The binder covered a surface of a PqqD family protein from Cystobacter made mostly of strands, with a short helical stretch and a loop beside them. Aromatic and aliphatic side chains lay there among arginines and prolines.

Target sequence: MSSQWRYTKTPDLRLRPLKEHGYLLVFTPSRPRLHWLNLNAWLIFELCDGKTEEQLRQAYVAAVSRKLSPEEAWSQLQAGLAQLERIDVVRKSEAKEVYI

Starting minibinder, 78 residues: MSEKEFLEEILEFILDALTFLFVELKKEGYSSKEIAKALRKEASEQYKKIEKIVKDKKLKEKFSEILNSFIEELIKNN

Modelled complex:
Amino acid sequence: MSSQWRYTKTPDLRLRPLKEHGYLLVFTPSRPRLHWLNLNAWLIFELCDGKTEEQLRQAYVAAVSRKLSPEEAWSQLQAGLAQLERIDVVRKSEAKEVYI
Amino acid sequence: MSEKEFLEEILEFILDALTFLFVELKKEGYSSKEIAKALRKEASEQYKKIEKIVKDKKLKEKFSEILNSFIEELIKNN
Repeated sequence: MSSQWRYTKTPDLRLRPLKEHGYLLVFTPSRPRLHWLNLNAWLIFELCDGKTEEQLRQAYVAAVSRKLSPEEAWSQLQAGLAQLERIDVVRKSEAKEVYI
Repeated sequence: MSEKEFLEEILEFILDALTFLFVELKKEGYSSKEIAKALRKEASEQYKKIEKIVKDKKLKEKFSEILNSFIEELIKNN
């Protein structure tokens, strides 16, 4: 039994969708940098609404199932979450908080 | 969307981001020299992304000139 991480969007981000070019521009004010999220990173970011990693896996695998195997999707998700966390676009926390 | 329209949309967002970055670094007590370096570094990194998408050299040169002038005005006026 491992503790579960939940992924949320970092607060106070500034966002600019560039739908026709397949990017989301994200400004992180705490580490003041502008980031370009490609379509896969953008989708992963959108799914980070308090989901656990397992919930994200299920949602992402379903969302990209027409193009990627579950194994490929899982690998992309893990890499994308690590990158988004590294640049402080998403944050993880332990699922120890009361959730009602 | 034309390359010109694309650059205009991105420019607006980048200028807003540079202004925000300036304000935050100023609040944290960084010097004008340190802030200028950070702004120029950020603008350079964004330009590298744009070079991969936009092919028109004259548009890219104009874009770069606008960024540099904007940074100079931010630093000069504050």

In the starting model, the binder's first helix rested F6, I10 and F13 on this surface, while its second helix gathered around the target's R33, L34 and W36. All structures and binding effects here came from computation, not experiment. Each variant was compared with the template, the best design up to that point. Swaps always refer to binder residues.

## E42R+Q46R

In the second helix, E42 lay against the target's R33, and Q46 packed on its L34 and hydrogen-bonded to the L34 backbone and to W36. In the prediction, E42R+Q46R rendered the binder far less sticky. No reliable pose emerged. Added positive charge near the target's R33 may have been repelled.

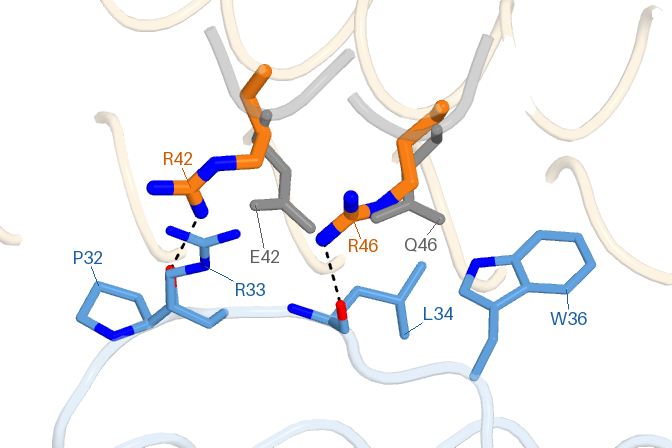
E42R+Q46R near the target's P32, R33, L34 and W36, with old side chains gray, new ones orange and target residues blue. The close-ups each come from a single predicted structure, whose polar contacts are dashed; the description keeps to bonds found in a majority of the models.

## F6H

F6, early in the first helix, packed against the target's L18 and H21. One would expect the F6H variant to bind more weakly than the template. Its placement was uncertain, but histidine, smaller and more polar, probably made a poorer partner for that leucine.

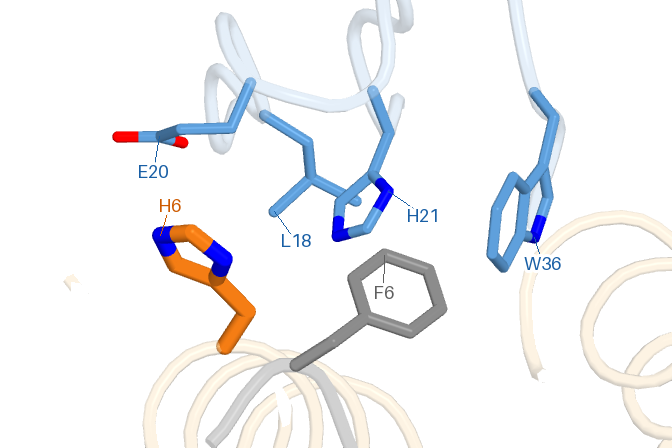
F6H near the target's L18, E20, H21 and W36.

## K49V

K49, in the second helix, leaned on the target's W36. K49V was computed to be unfavorable. The binder could not be placed with confidence. Short, branched valine may lack lysine's reach, and it also favors helices less.

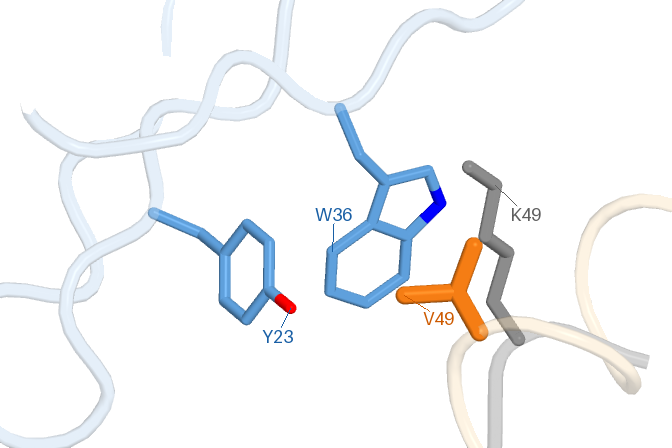
K49V near the target's Y23 and W36.

## E12Y

E12, in the first helix, had no persistent contact with the target. Following E12Y, the complex showed impaired predicted binding. With no dependable pose, the contacts offered no explanation.

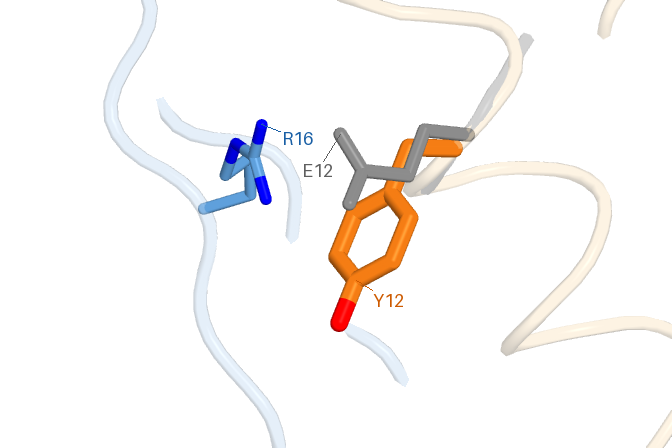
E12Y near the target's R16, with the variant laid onto the template's pose.

## E12D+K49S

This variant shortened both E12, which lacked a steady partner, and K49, which touched the target's W36. With E12D+K49S, the binder was expected to bind less tightly. The pose was unresolved. Serine may have left the tryptophan uncovered, though the swaps could not be separated.

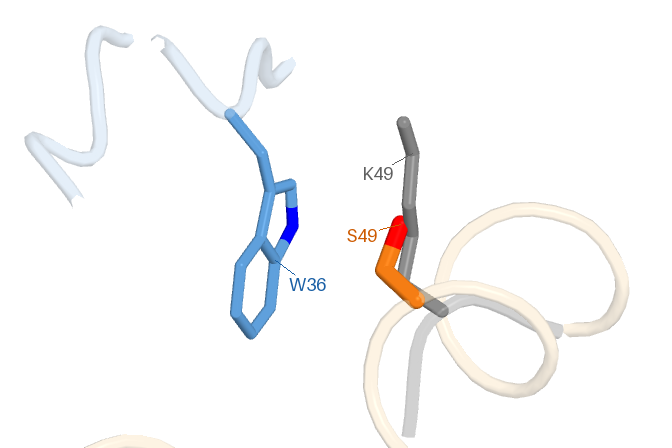
K49S near the target's W36.

## F20H

F20, in the first helix, only grazed the target's P29. With F20H, the binder likely ranked alongside the template, which was retained. The histidine packed on the target's F27, and the binder's M1 gained a backbone hydrogen bond to the target's E20. Either ring apparently served at this stage.

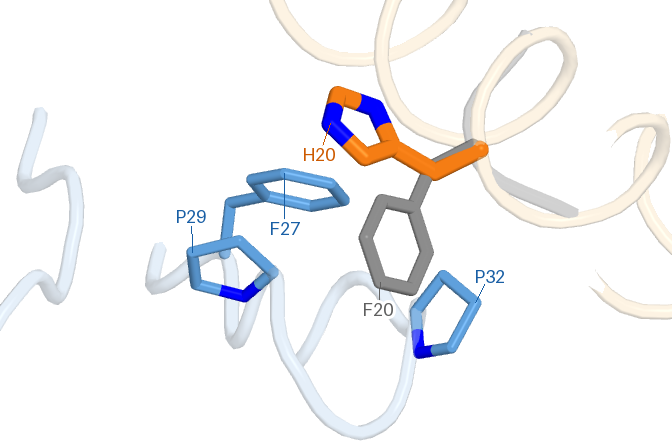
F20H near the target's F27, P29 and P32, with the old binder laid onto the new pose.

## E42R

E42, which lay against the target's R33, was now swapped alone. E42R rendered the modelled binder less sticky. No convincing pose was found, and repulsion between arginines was again plausible. The drop was smaller than with E42R+Q46R, suggesting that Q46R had carried its own cost.

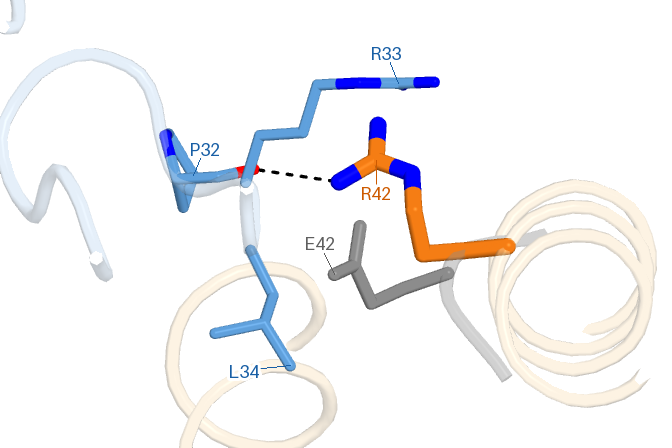
E42R near the target's P32, R33 and L34.

## L21M

L21, in the first helix, made no lasting contact with the target. One would expect the L21M variant to bind more tightly, and it became the template. The methionine packed on the target's F27 and P32, while the binder's A17 gained contact with the target's L34. A longer, flexible side chain probably reached nonpolar surface that leucine missed.

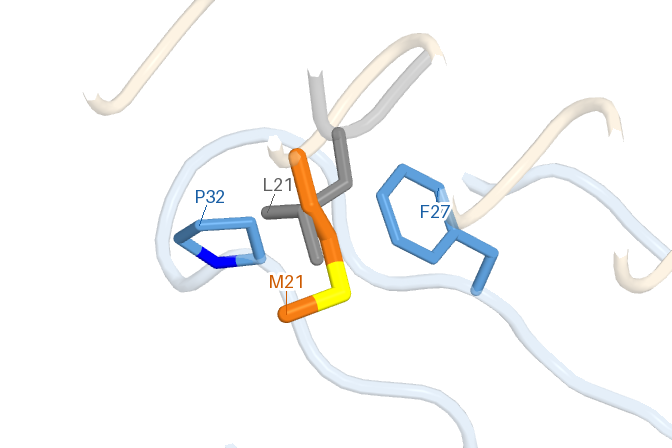
L21M near the target's F27 and P32.

## E42F

In this template, E42 formed a salt bridge with the target's R33 and a hydrogen bond to its L34 backbone. E42F was predicted to be unfavorable. The phenylalanine packed on both residues, but the binder's A17 lost contact with L34. Packing apparently could not replace the carboxylate's polar bonds.

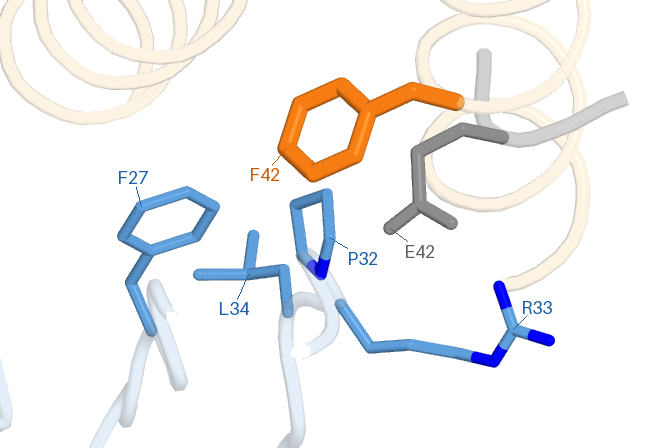
E42F near the target's F27, P32, R33 and L34.

## E24Y

E24, farther along the first helix, just brushed the target's P29. Following E24Y, the complex showed greatly improved predicted binding, and the swap joined L21M in the template. Both the tyrosine and the binder's F20 now packed on the target's P32. Aromatic faces pair well with proline rings, which likely explained the gain.

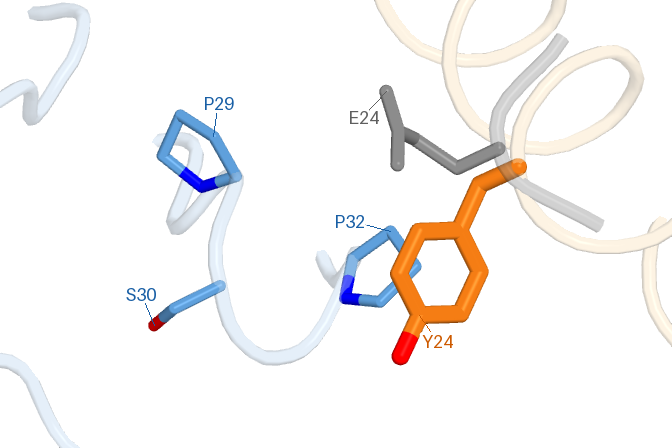
E24Y near the target's P29, S30 and P32.

## A17S+Q46M

The binder's A17 touched the target's F27 and L34, while Q46 packed on L34 and hydrogen-bonded to W36. With A17S+Q46M, the binder was expected to bind less tightly. The serine kept F27 and hydrogen-bonded to the target's R14, while the methionine kept only L34. The binder's F13, I14 and F20 also lost some packing. The missing bond to W36 was one possible cause.

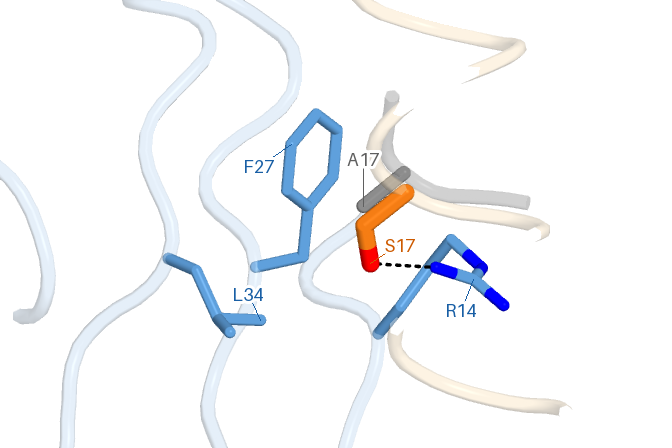
A17S near the target's R14, F27 and L34.

## I10A+E42W

I10, in the first helix, packed on the target's L18, L25 and W36, while E42 touched L34 and hydrogen-bonded to its backbone. With I10A+E42W, the binder likely ranked far below the template. Alanine scarcely reached L18 and L25, and tryptophan touched L34 without the hydrogen bond. The salt bridge to the target's R16 shifted from the binder's E9 to E12. Both lost hydrophobic bulk and lost polar bonding may have contributed.

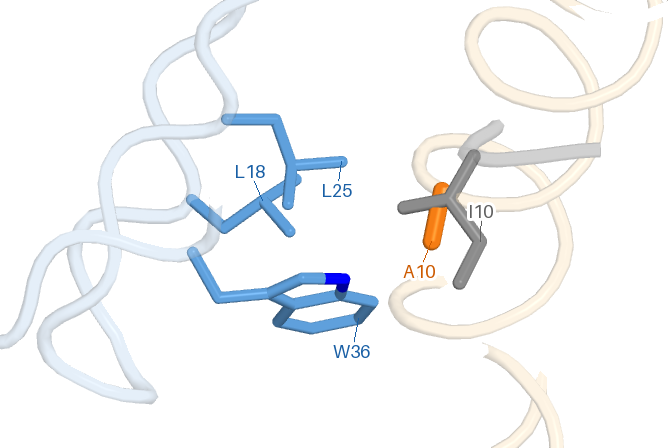
I10A near the target's L18, L25 and W36.

## F13L

F13 lay at the center of the interface, across the target's R14, L15, R16, L25, V26, F27 and L34. F13L rendered the modelled binder far less sticky. Leucine retained only R16, and the binder's I14 and A17 lost the target's L34. The broad, flat ring probably seated the first helix across the strands in a way leucine could not.

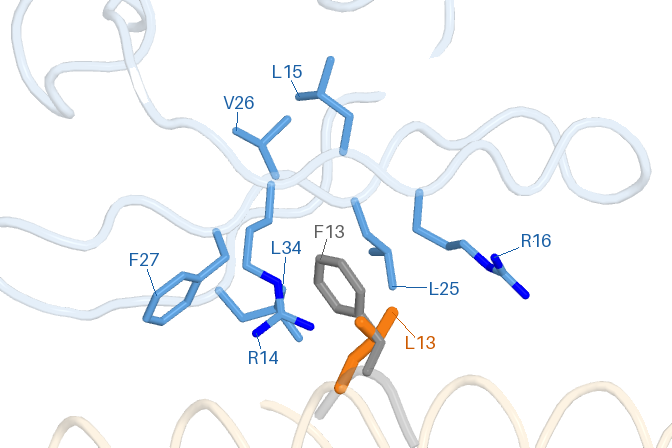
F13L near the target's R14, L15, R16, L25, V26, F27 and L34.

## F6V+F20E

The binder's F6 touched the target's L18 and H21, and F20 now touched its R14, F27, P29 and P32. One would expect the F6V+F20E variant to bind more weakly. Valine kept only H21. Glutamate kept F27 and formed a salt bridge with R14, but left both prolines. The new charge pair seemingly did not offset the lost aromatic packing, though neither swap was isolated.

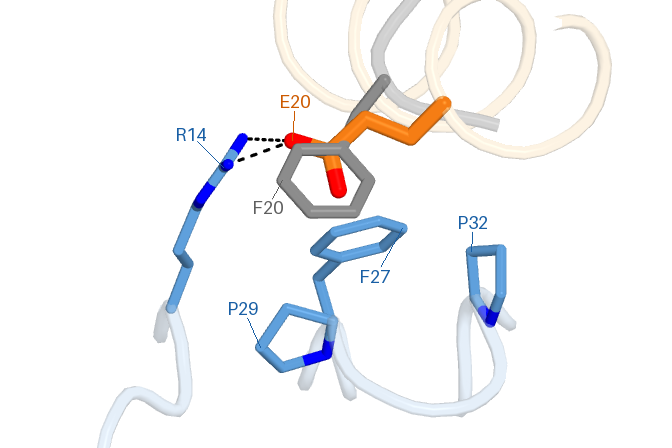
F20E near the target's R14, F27, P29 and P32.

## A17S

A17, resting on the target's F27 and L34, was now swapped alone. A17S had essentially no computed effect and was not carried forward. Serine kept F27 but not L34, and the binder's F20 lost the target's P29 and P32. Either small residue seemed acceptable, which pointed to Q46M as the likelier liability in A17S+Q46M.

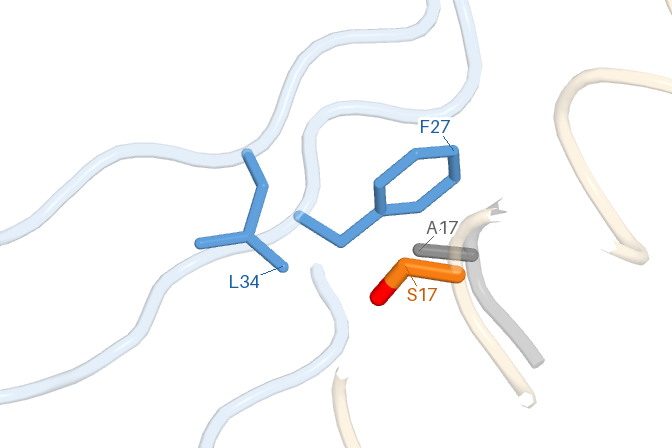
A17S near the target's F27 and L34.

## F6L

The binder's F6 still lay against the target's L18 and H21. Following F6L, the complex showed impaired predicted binding. Leucine kept both partners, but the binder's I53 lost the target's H21 and Y23, and F20 lost its P32. Together with F6H, this suggested that the site preferred a large, nonpolar ring.

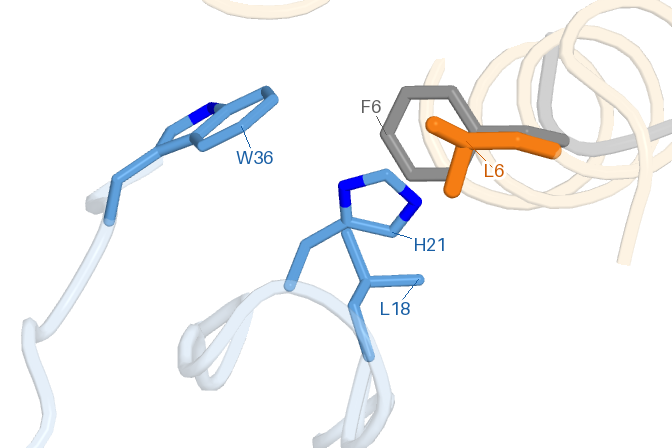
F6L near the target's L18, H21 and W36.

## E9I+K49F

E9, in the first helix, packed on the target's R16 and formed a salt bridge with it, while K49 touched its W36. With E9I+K49F, the binder was expected to bind more tightly, and both swaps entered the template. Isoleucine packed on R16 without the bridge, and phenylalanine spanned the target's Y23 and W36, although the binder's I50 and I53 lost W36. Broader aromatic packing would fit the earlier results with small residues at position 49, but neither swap could be credited alone.

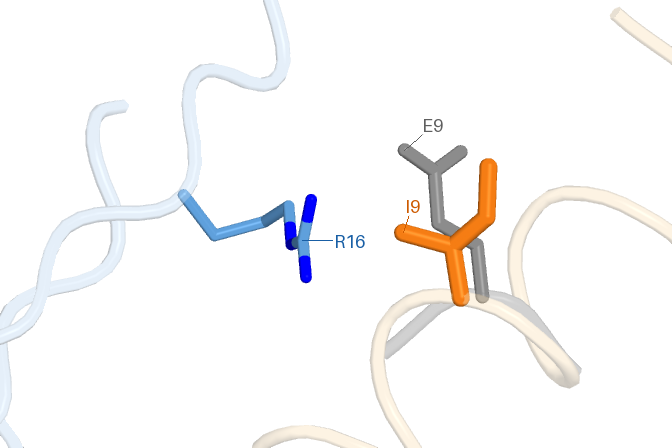
E9I near the target's R16.

## E45I

E45, in the second helix, had formed a salt bridge with the target's R33 in the starting design but now had no steady partner. With E45I, the binder likely ranked far below the template. Isoleucine made no steady contact either. The binder's I50 and I53 regained the target's W36, but E42 lost its bridge to R33, F20 lost P32, and M1 lost its bond to the target's E20. The effect seemed indirect, perhaps through altered helix stability or charge near R33.

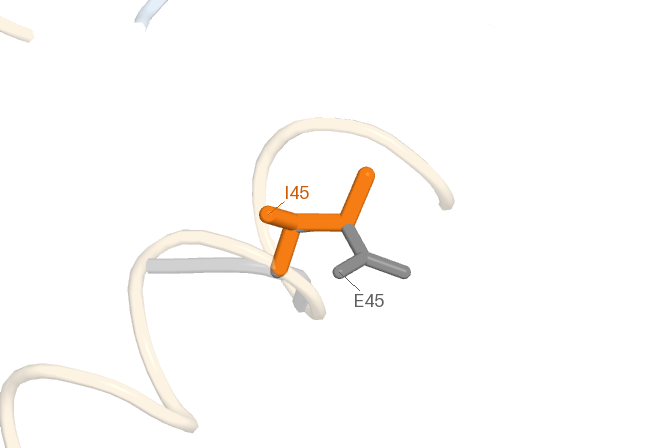
E45I, with no target residue close enough to be drawn.

## The resulting design

The best design carried E9I+L21M+E24Y+K49F. It was predicted to bind far better than the starting design, with a confidently modelled interface.

Final sequence: MSEKEFLEIILEFILDALTFMFVYLKKEGYSSKEIAKALRKEASEQYKFIEKIVKDKKLKEKFSEILNSFIEELIKNN

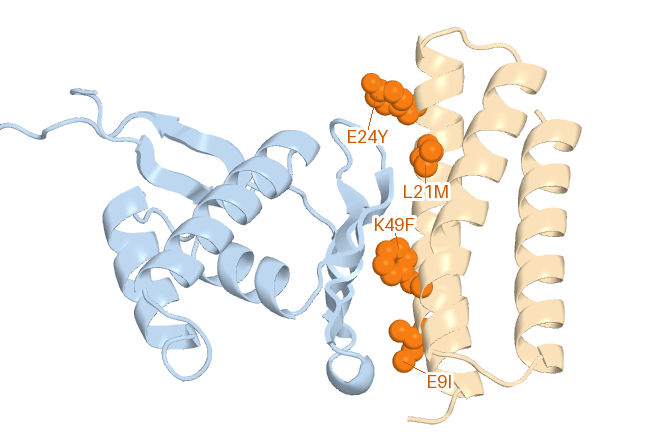
The whole final complex, with the target pale blue, the binder pale orange and side chains that differ from the start as orange spheres.

## What the predictions favored

The predictions favored a hydrophobic face on the binder's first helix. It centered on phenylalanine at 13 across the target's strands, with phenylalanine at 6 against the target's L18 and H21 and, less certainly, isoleucine at 10. Methionine at 21 and tyrosine at 24 extended this face to the target's P32, alongside a ring at 20. Position 17 accepted alanine or serine. Isoleucine at 9 and phenylalanine at 49 were favored as a pair, covering the target's R16, Y23 and W36.

On the second helix, the models favored glutamate at 42 for the target's R33 and L34 backbone, and probably glutamine at 46 for its W36. They disfavored positive charge near R33, smaller side chains at binder positions 6, 13 and 49, and hydrophobic replacements for the binder's E12, E42 and E45, even where the glutamate had no steady contact with the target.